The target was an MSMEG_0570 family protein from Gordonia.

Target sequence: MPEMTVQVRWPDGLFRQYYSPSLVLHDHLAPGSYRVDDFRLRATTALEEASARVRAKYGFACTSAAASAEAIVSDAARHPDSAEVEVVSMYPPLPAHTVSTPVVASLHPGSTSGEKDS

Starting minibinder: QSRLERIQERFARDAGMSPEQRRDFYREYEGSQLGLTMLVRTARKMGYSEAEVRRIVEEEARRHAKRYPDRHYRPDLDQVLNQ

Predicted complex (target, then binder):
């Protein structure tokens, strides 16, 4: 299953879960604190990439990724850009051997060591 | 034949999927939040009532949960139905 969720605590303590149809959010985010504007940009950029992957493979626009991006933009708009938002968890998590900050690096967490889903 | 199958065929046709793309999509996303969202949108286009749409989604989510009982994540059906 190539999908994931991210669990986020906004500056006012509100908890939200956001869905992605792709694991690509791991390329842009990790658990920890972010400025609201930085989180919004990272998350929406990742969801645009997730949508592009669905479109490339199946030929349709991914409304679930767009819905998540819209929800993030709406939630972020309730807070100052410089406030802190926390990425509490990301499910499924990255494998333990990939603890890095490679936003630009070409490290791929998708090593396919025999996973079959035929 | 079945209501679900008719909705899935309609979605694949509207999306222009080849038979292989259709099989791959449902293998990867059946019962997922993406799959259920597309099921909802397509069923609404086909004229199903909101009560019917909810029942279809709930049945499919229940079937998927039985098939994969160990999944930590479950689709948020309120979000799916609300889009």

The structures, and every judgment of whether a mutation helped or hurt binding, were computed rather than measured.

## Positions 32 and 72

With threonine in place of Ser32 and arginine in place of His72, the binder's predicted association was on par with the starting design's. Both loop residues had only grazed the target. Thr32 now leaned on the target's Glu3, and Arg72 met its Tyr91 with packing and a backbone hydrogen bond. The added contact brought no clear advantage, and neither mutation was kept.

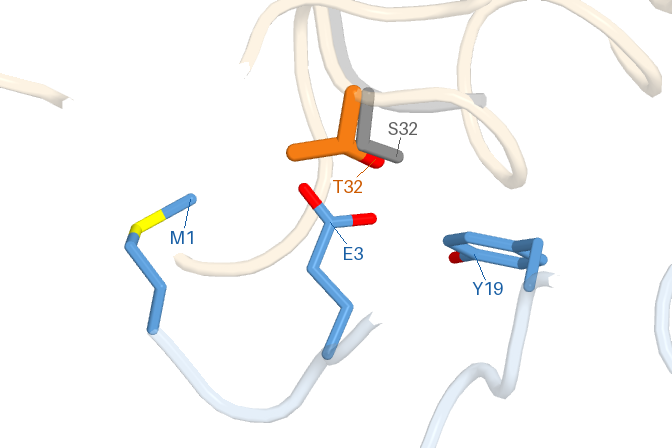
Threonine in place of Ser32 near Met1, Glu3 and Tyr19, with the old side chain gray, the new one orange and target residues blue. These views use one predicted model apiece and draw its polar contacts as dashes; the text counts only contacts that most of the models share.

## Positions 11, 29 and 33

Isoleucine in place of Phe11, phenylalanine in place of Tyr29 and alanine in place of Gln33 brought a large predicted loss, with no reliable docking. Phe11 had rested on the target's Phe60, and Gln33 on its Tyr19. Tyr29 had lain against the target's Pro2, Pro21 and Tyr58, hydrogen bonding to the Pro21 backbone. Any of these changes could have been responsible.

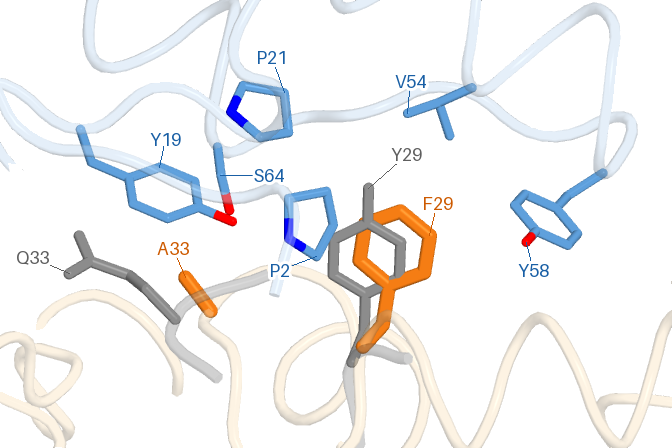
Phenylalanine at 29 and alanine at 33, with target residues including Tyr19, Pro21 and Tyr58.

## Positions 30 and 32

When methionine replaced Glu30 and lysine replaced Ser32, modelled binding weakened. Met30 lost the glutamate's faint touch on the target's Met1, while Lys32 lay against its Glu3. Elsewhere, binder Glu28 lost its salt bridge to the target's Lys57 and hydrogen bond to Tyr58, perhaps outweighing any benefit from pairing lysine with an acid.

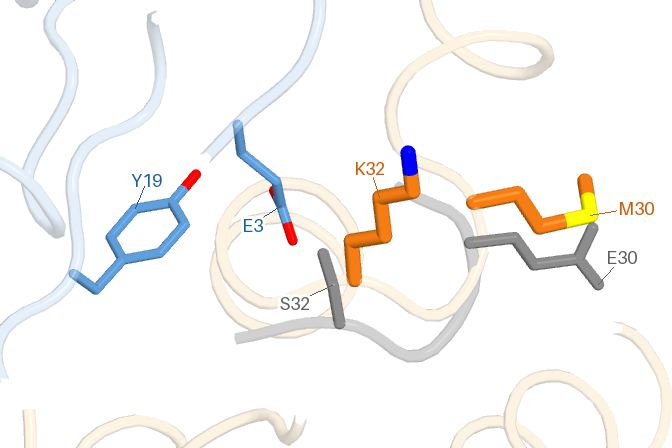
Lysine at 32 and methionine at 30, with the target's Glu3 and Tyr19.

## Positions 21 and 53

The mutant bearing threonine in place of both Gln21 and Val53 was predicted to hold the target better, and became the best design so far. Gln21 had hydrogen bonded to the backbone of the target's Lys57; Thr21 packed against its Tyr58 instead. A short, branched side chain may suit that ring, although binder position 53, which made no lasting contact, could have contributed indirectly.

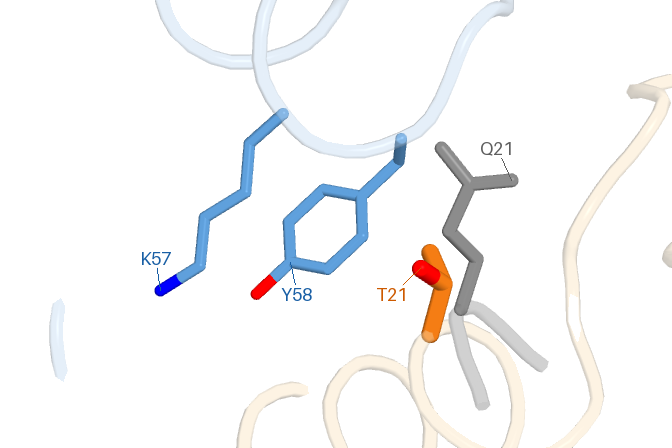
Threonine in place of Gln21 beside the target's Lys57 and Tyr58.

## Positions 29 and 32

Bearing phenylalanine in place of Tyr29 and histidine in place of Ser32, the binder was expected to bind far less strongly. His32 preserved a hydrogen bond that serine had been making to the target's Glu3. Phe29 still met the target's Tyr58 but lost Pro2 and Pro21, including the backbone hydrogen bond. I suspect the missing hydroxyl had anchored the ring, though histidine may share the blame.

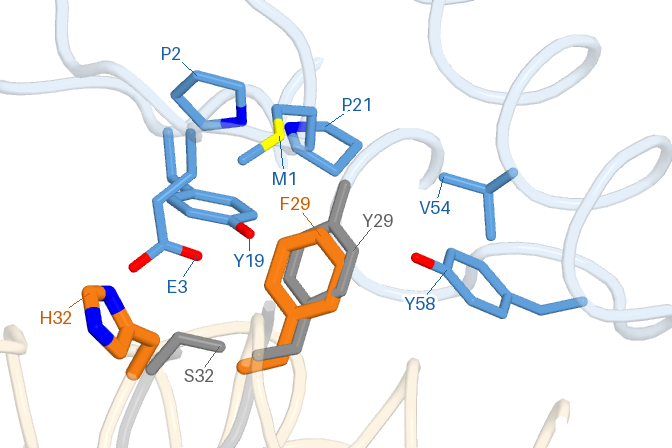
Phenylalanine at 29 and histidine at 32, with target residues including Pro2, Glu3, Pro21 and Tyr58.

## Positions 15, 21 and 38

The mutant with serine in place of Ala15, glutamate in place of Thr21 and histidine in place of Met38 bound less tightly in the model. Glu21 only brushed the target's Lys57 and Tyr58. Ser15 and His38 both contacted the target's Phe60, but binder Met17 and Leu34 came away from it. Polar side chains probably made a poorer pocket for this hydrophobic ring.

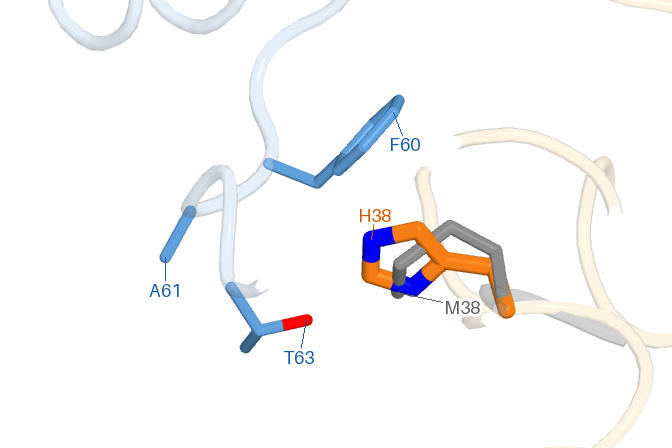
Histidine in place of Met38 near the target's Phe60, Ala61 and Thr63.

## Positions 11 and 21

With tryptophan in place of Phe11 and tyrosine in place of Thr21, predicted association was strongly disfavored relative to the best design so far. No dependable complex emerged. The original residues had packed against the target's Phe60 and Tyr58 respectively, and the larger rings may not have fitted.

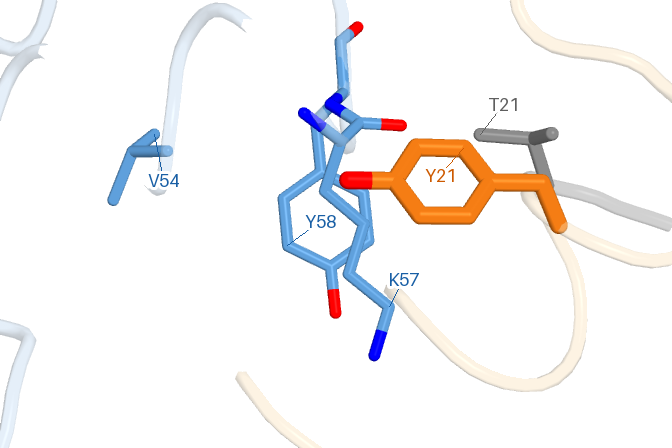
Tyrosine in place of Thr21, laid onto the earlier pose, with the target's Val54, Lys57 and Tyr58.

## Positions 27, 35 and 73

Asparagine in place of Arg27, alanine in place of Gly35 and glutamine in place of Tyr73 gave a large computed improvement, and all were carried forward. Tyr73 had contacted the target's Glu3 and Thr5. Gln73 hydrogen bonded to the Glu3 backbone and lay against the target's Tyr91 and Pro92, while binder Gln33 and Leu34 gained backbone hydrogen bonds to Glu3.

The slimmer residue may have let the target's N-terminal segment settle closer, even though binder Arg71 lost a salt bridge to Glu3. Positions 27 and 35 made no steady contact, but alanine could have stabilized its helix.

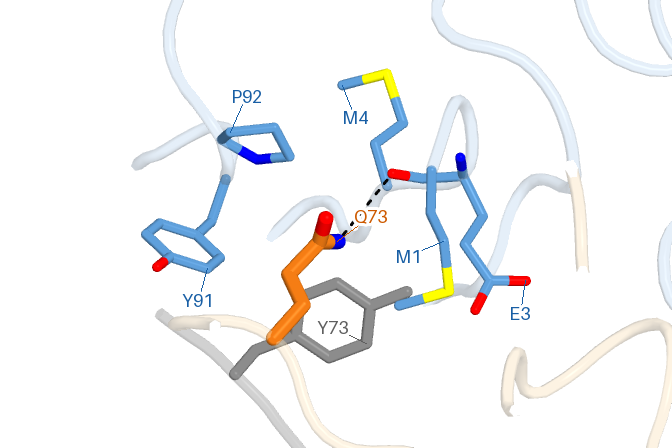
Glutamine in place of Tyr73 near the target's Glu3, Tyr91 and Pro92, with the old binder laid onto the new pose.

## Positions 11 and 29

When leucine replaced Phe11 and isoleucine replaced Tyr29, predicted binding weakened sharply, and no convincing pose remained. Both residues were still hydrophobic, but neither offered a flat ring to the target's Phe60 or Tyr58. Isoleucine also had no hydroxyl for the target's Pro21 backbone.

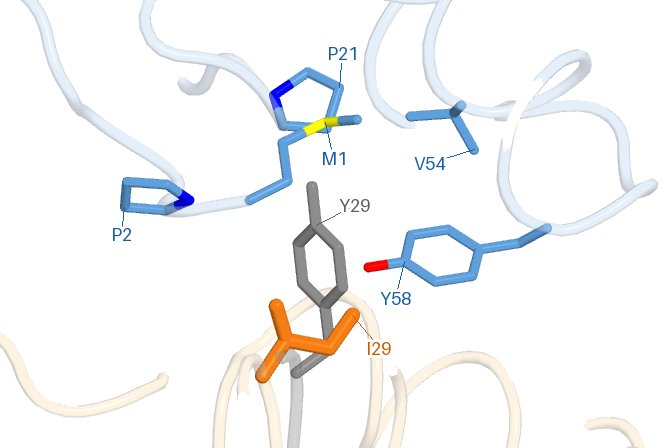
Isoleucine in place of Tyr29, with target residues including Pro2, Pro21 and Tyr58.

## Positions 29 and 73

The binder bearing histidine in place of Tyr29 and tyrosine in place of Gln73 was expected to stick far worse than the best design so far. His29 kept its packing but hydrogen bonded to the target's Tyr58 instead of Pro21, perhaps lacking the reach. Tyr73 lost the bond to the target's Glu3 backbone, and binder Gln83 left the target's Ser64.

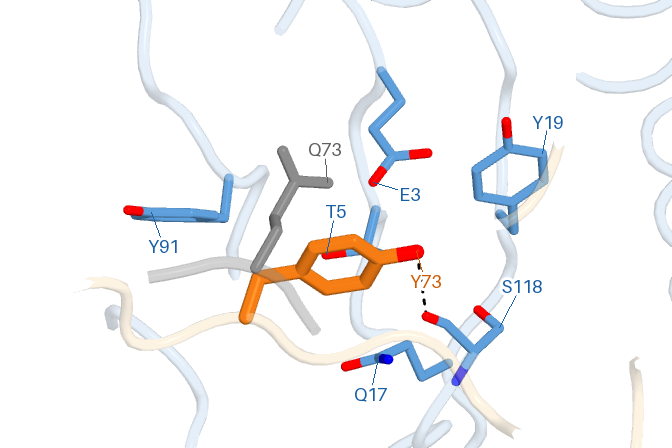
Tyrosine in place of Gln73 near the target's Glu3, Thr5 and Tyr91, with the old binder laid onto the new pose.

## Positions 40 and 41

Bearing alanine in place of Val40 and histidine in place of Arg41, the binder was predicted to bind more strongly, and became the best design so far. Arg41 had packed against and hydrogen bonded to the target's Thr63, whereas neither new residue touched the target consistently. The contacts did not explain this gain.

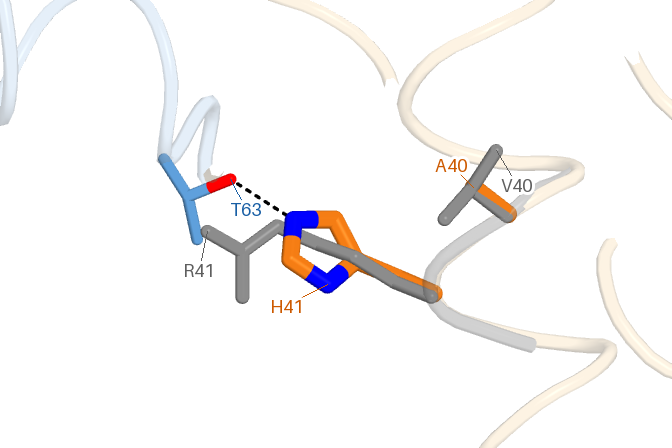
Histidine at 41 and alanine at 40, with the target's Thr63.

## Positions 73 and 79

The mutant with isoleucine in place of Gln73 and glutamate in place of Gln79 bound less tightly in the model. Position 79 stayed peripheral. Ile73 packed against the target's Glu3 and Tyr91, but its side chain could not hydrogen bond. Binder Leu34 also lost its bond to Glu3, and Gln83 its hold on the target's Ser64, suggesting a wider loosening.

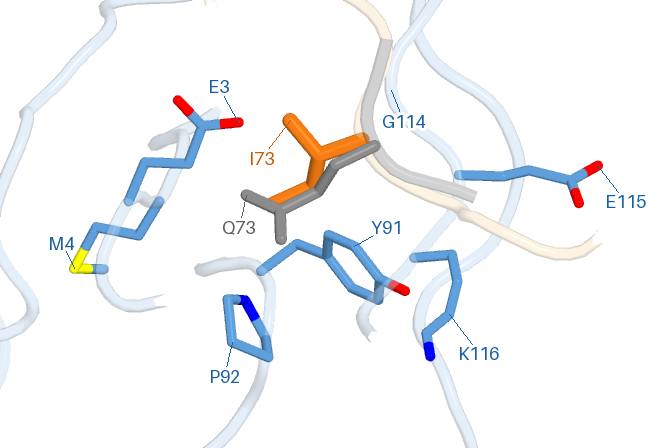
Isoleucine in place of Gln73 near the target's Glu3, Tyr91 and Pro92, with the old binder laid onto the new pose.

## Positions 21 and 73

With glutamine in place of Thr21 and tyrosine in place of Gln73, both starting residues, computed association was strongly disfavored. Gln21 traded packing on the target's Tyr58 for its old bond to the Lys57 backbone. Tyr73 hydrogen bonded to the target's Glu3, but lost glutamine's backbone bond and Pro92 contact. This suggested that at least one reverted position had mattered in the earlier gains.

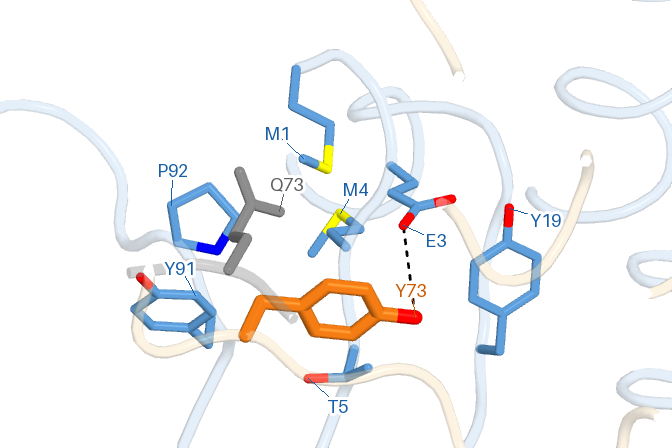
Tyrosine in place of Gln73, with target residues including Met1, Glu3, Tyr91 and Pro92.

## Positions 30 and 71

Arginine in place of Glu30 and lysine in place of Arg71 brought a predicted loss. Arg71 had packed against the target's Met1 and Glu30 had grazed it; neither replacement kept a stable contact. Lysine preserved the charge but lacked arginine's broad, flat end, which may have supported the methionine.

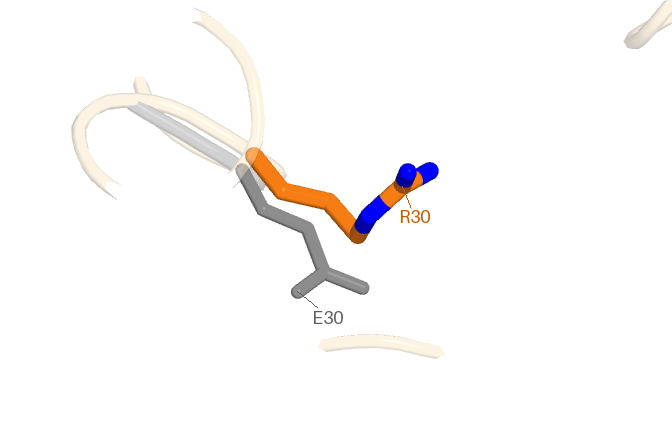
Arginine in place of Glu30, with no target residue close enough to be drawn.

## Positions 29 and 73, with leucine

When histidine replaced Tyr29 and leucine replaced Gln73, modelled binding weakened greatly. His29 again switched its hydrogen bond from the target's Pro21 to Tyr58. Leu73 lay against the target's Glu3, Met4, Thr5 and Tyr91, yet both it and binder Leu34 lacked their former hydrogen bonds to Glu3. Broader packing apparently could not make up for the lost bonds.

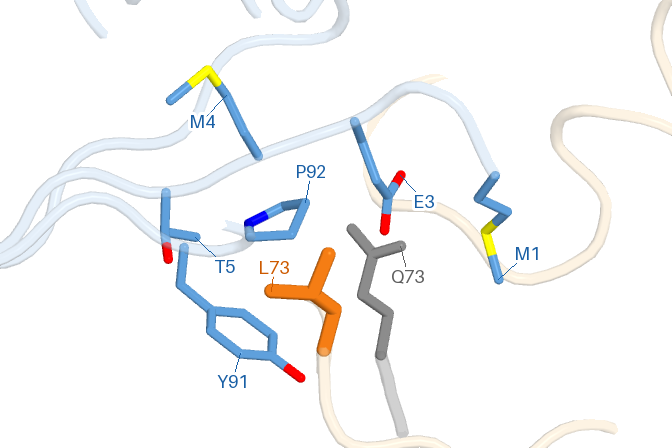
Leucine in place of Gln73, with target residues including Glu3, Met4, Thr5 and Tyr91.

## Positions 11, 34 and 83

The binder bearing glutamate in place of Phe11, isoleucine in place of Leu34 and aspartate in place of Gln83 was predicted to stick far worse, with no trustworthy pose. Glutamate put a charge where a ring had met the target's Phe60. Isoleucine's branching may have disturbed Leu34's fit against the target's Pro21, Val54, Phe60 and Cys62, and aspartate may have been too short for its Ser64.

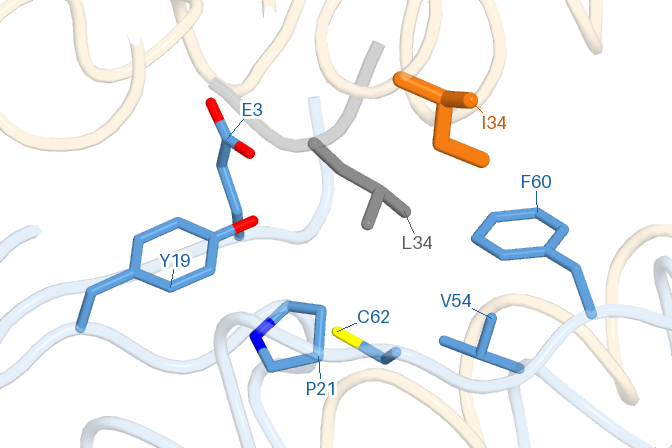
Isoleucine in place of Leu34, laid onto the earlier pose, with target residues including Pro21, Val54, Phe60 and Cys62.

## What the target wants

The best design overall carried Thr21, Asn27, Ala35, Ala40, His41, Thr53 and Gln73, and was predicted to bind far better than the starting binder.

Final sequence: QSRLERIQERFARDAGMSPETRRDFYNEYEGSQLALTMLAHTARKMGYSEAETRRIVEEEARRHAKRYPDRHQRPDLDQVLNQ

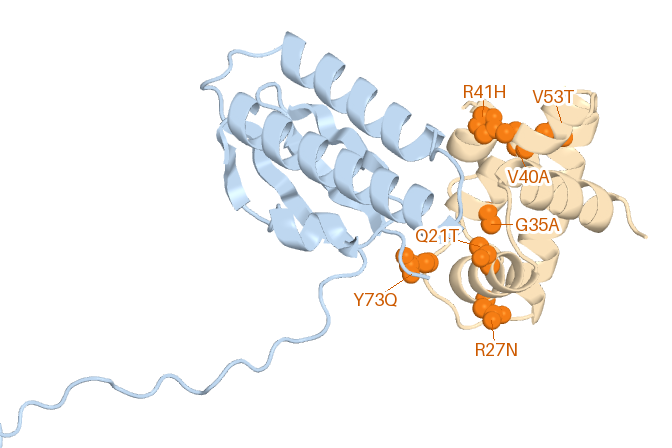
The final complex, with the target pale blue, the binder pale orange and side chains that differ from the start as orange spheres.

The predictions favored a hydrophobic surround for the target's Tyr58 and Phe60, built from binder Phe11, Met17, Phe25, Leu34 and Met38, with a compact threonine at 21. They favored tyrosine at 29, whose ring packed on the target's Pro2 and Tyr58 while its hydroxyl could reach the Pro21 backbone. Around the target's Glu3 they favored backbone hydrogen bonds from binder residues 33 and 34, and a slender, polar glutamine at 73. At the edges, binder Arg71 supported the target's Met1, and Gln83 held its Ser64.

The models argued against polar residues around the target's Phe60, larger residues at binder position 21, and aromatic or aliphatic replacements for Gln73. Every mutant that replaced Phe11 or Tyr29 fared far worse. Because mutations always came in groups, these preferences remain inferences from recurring patterns.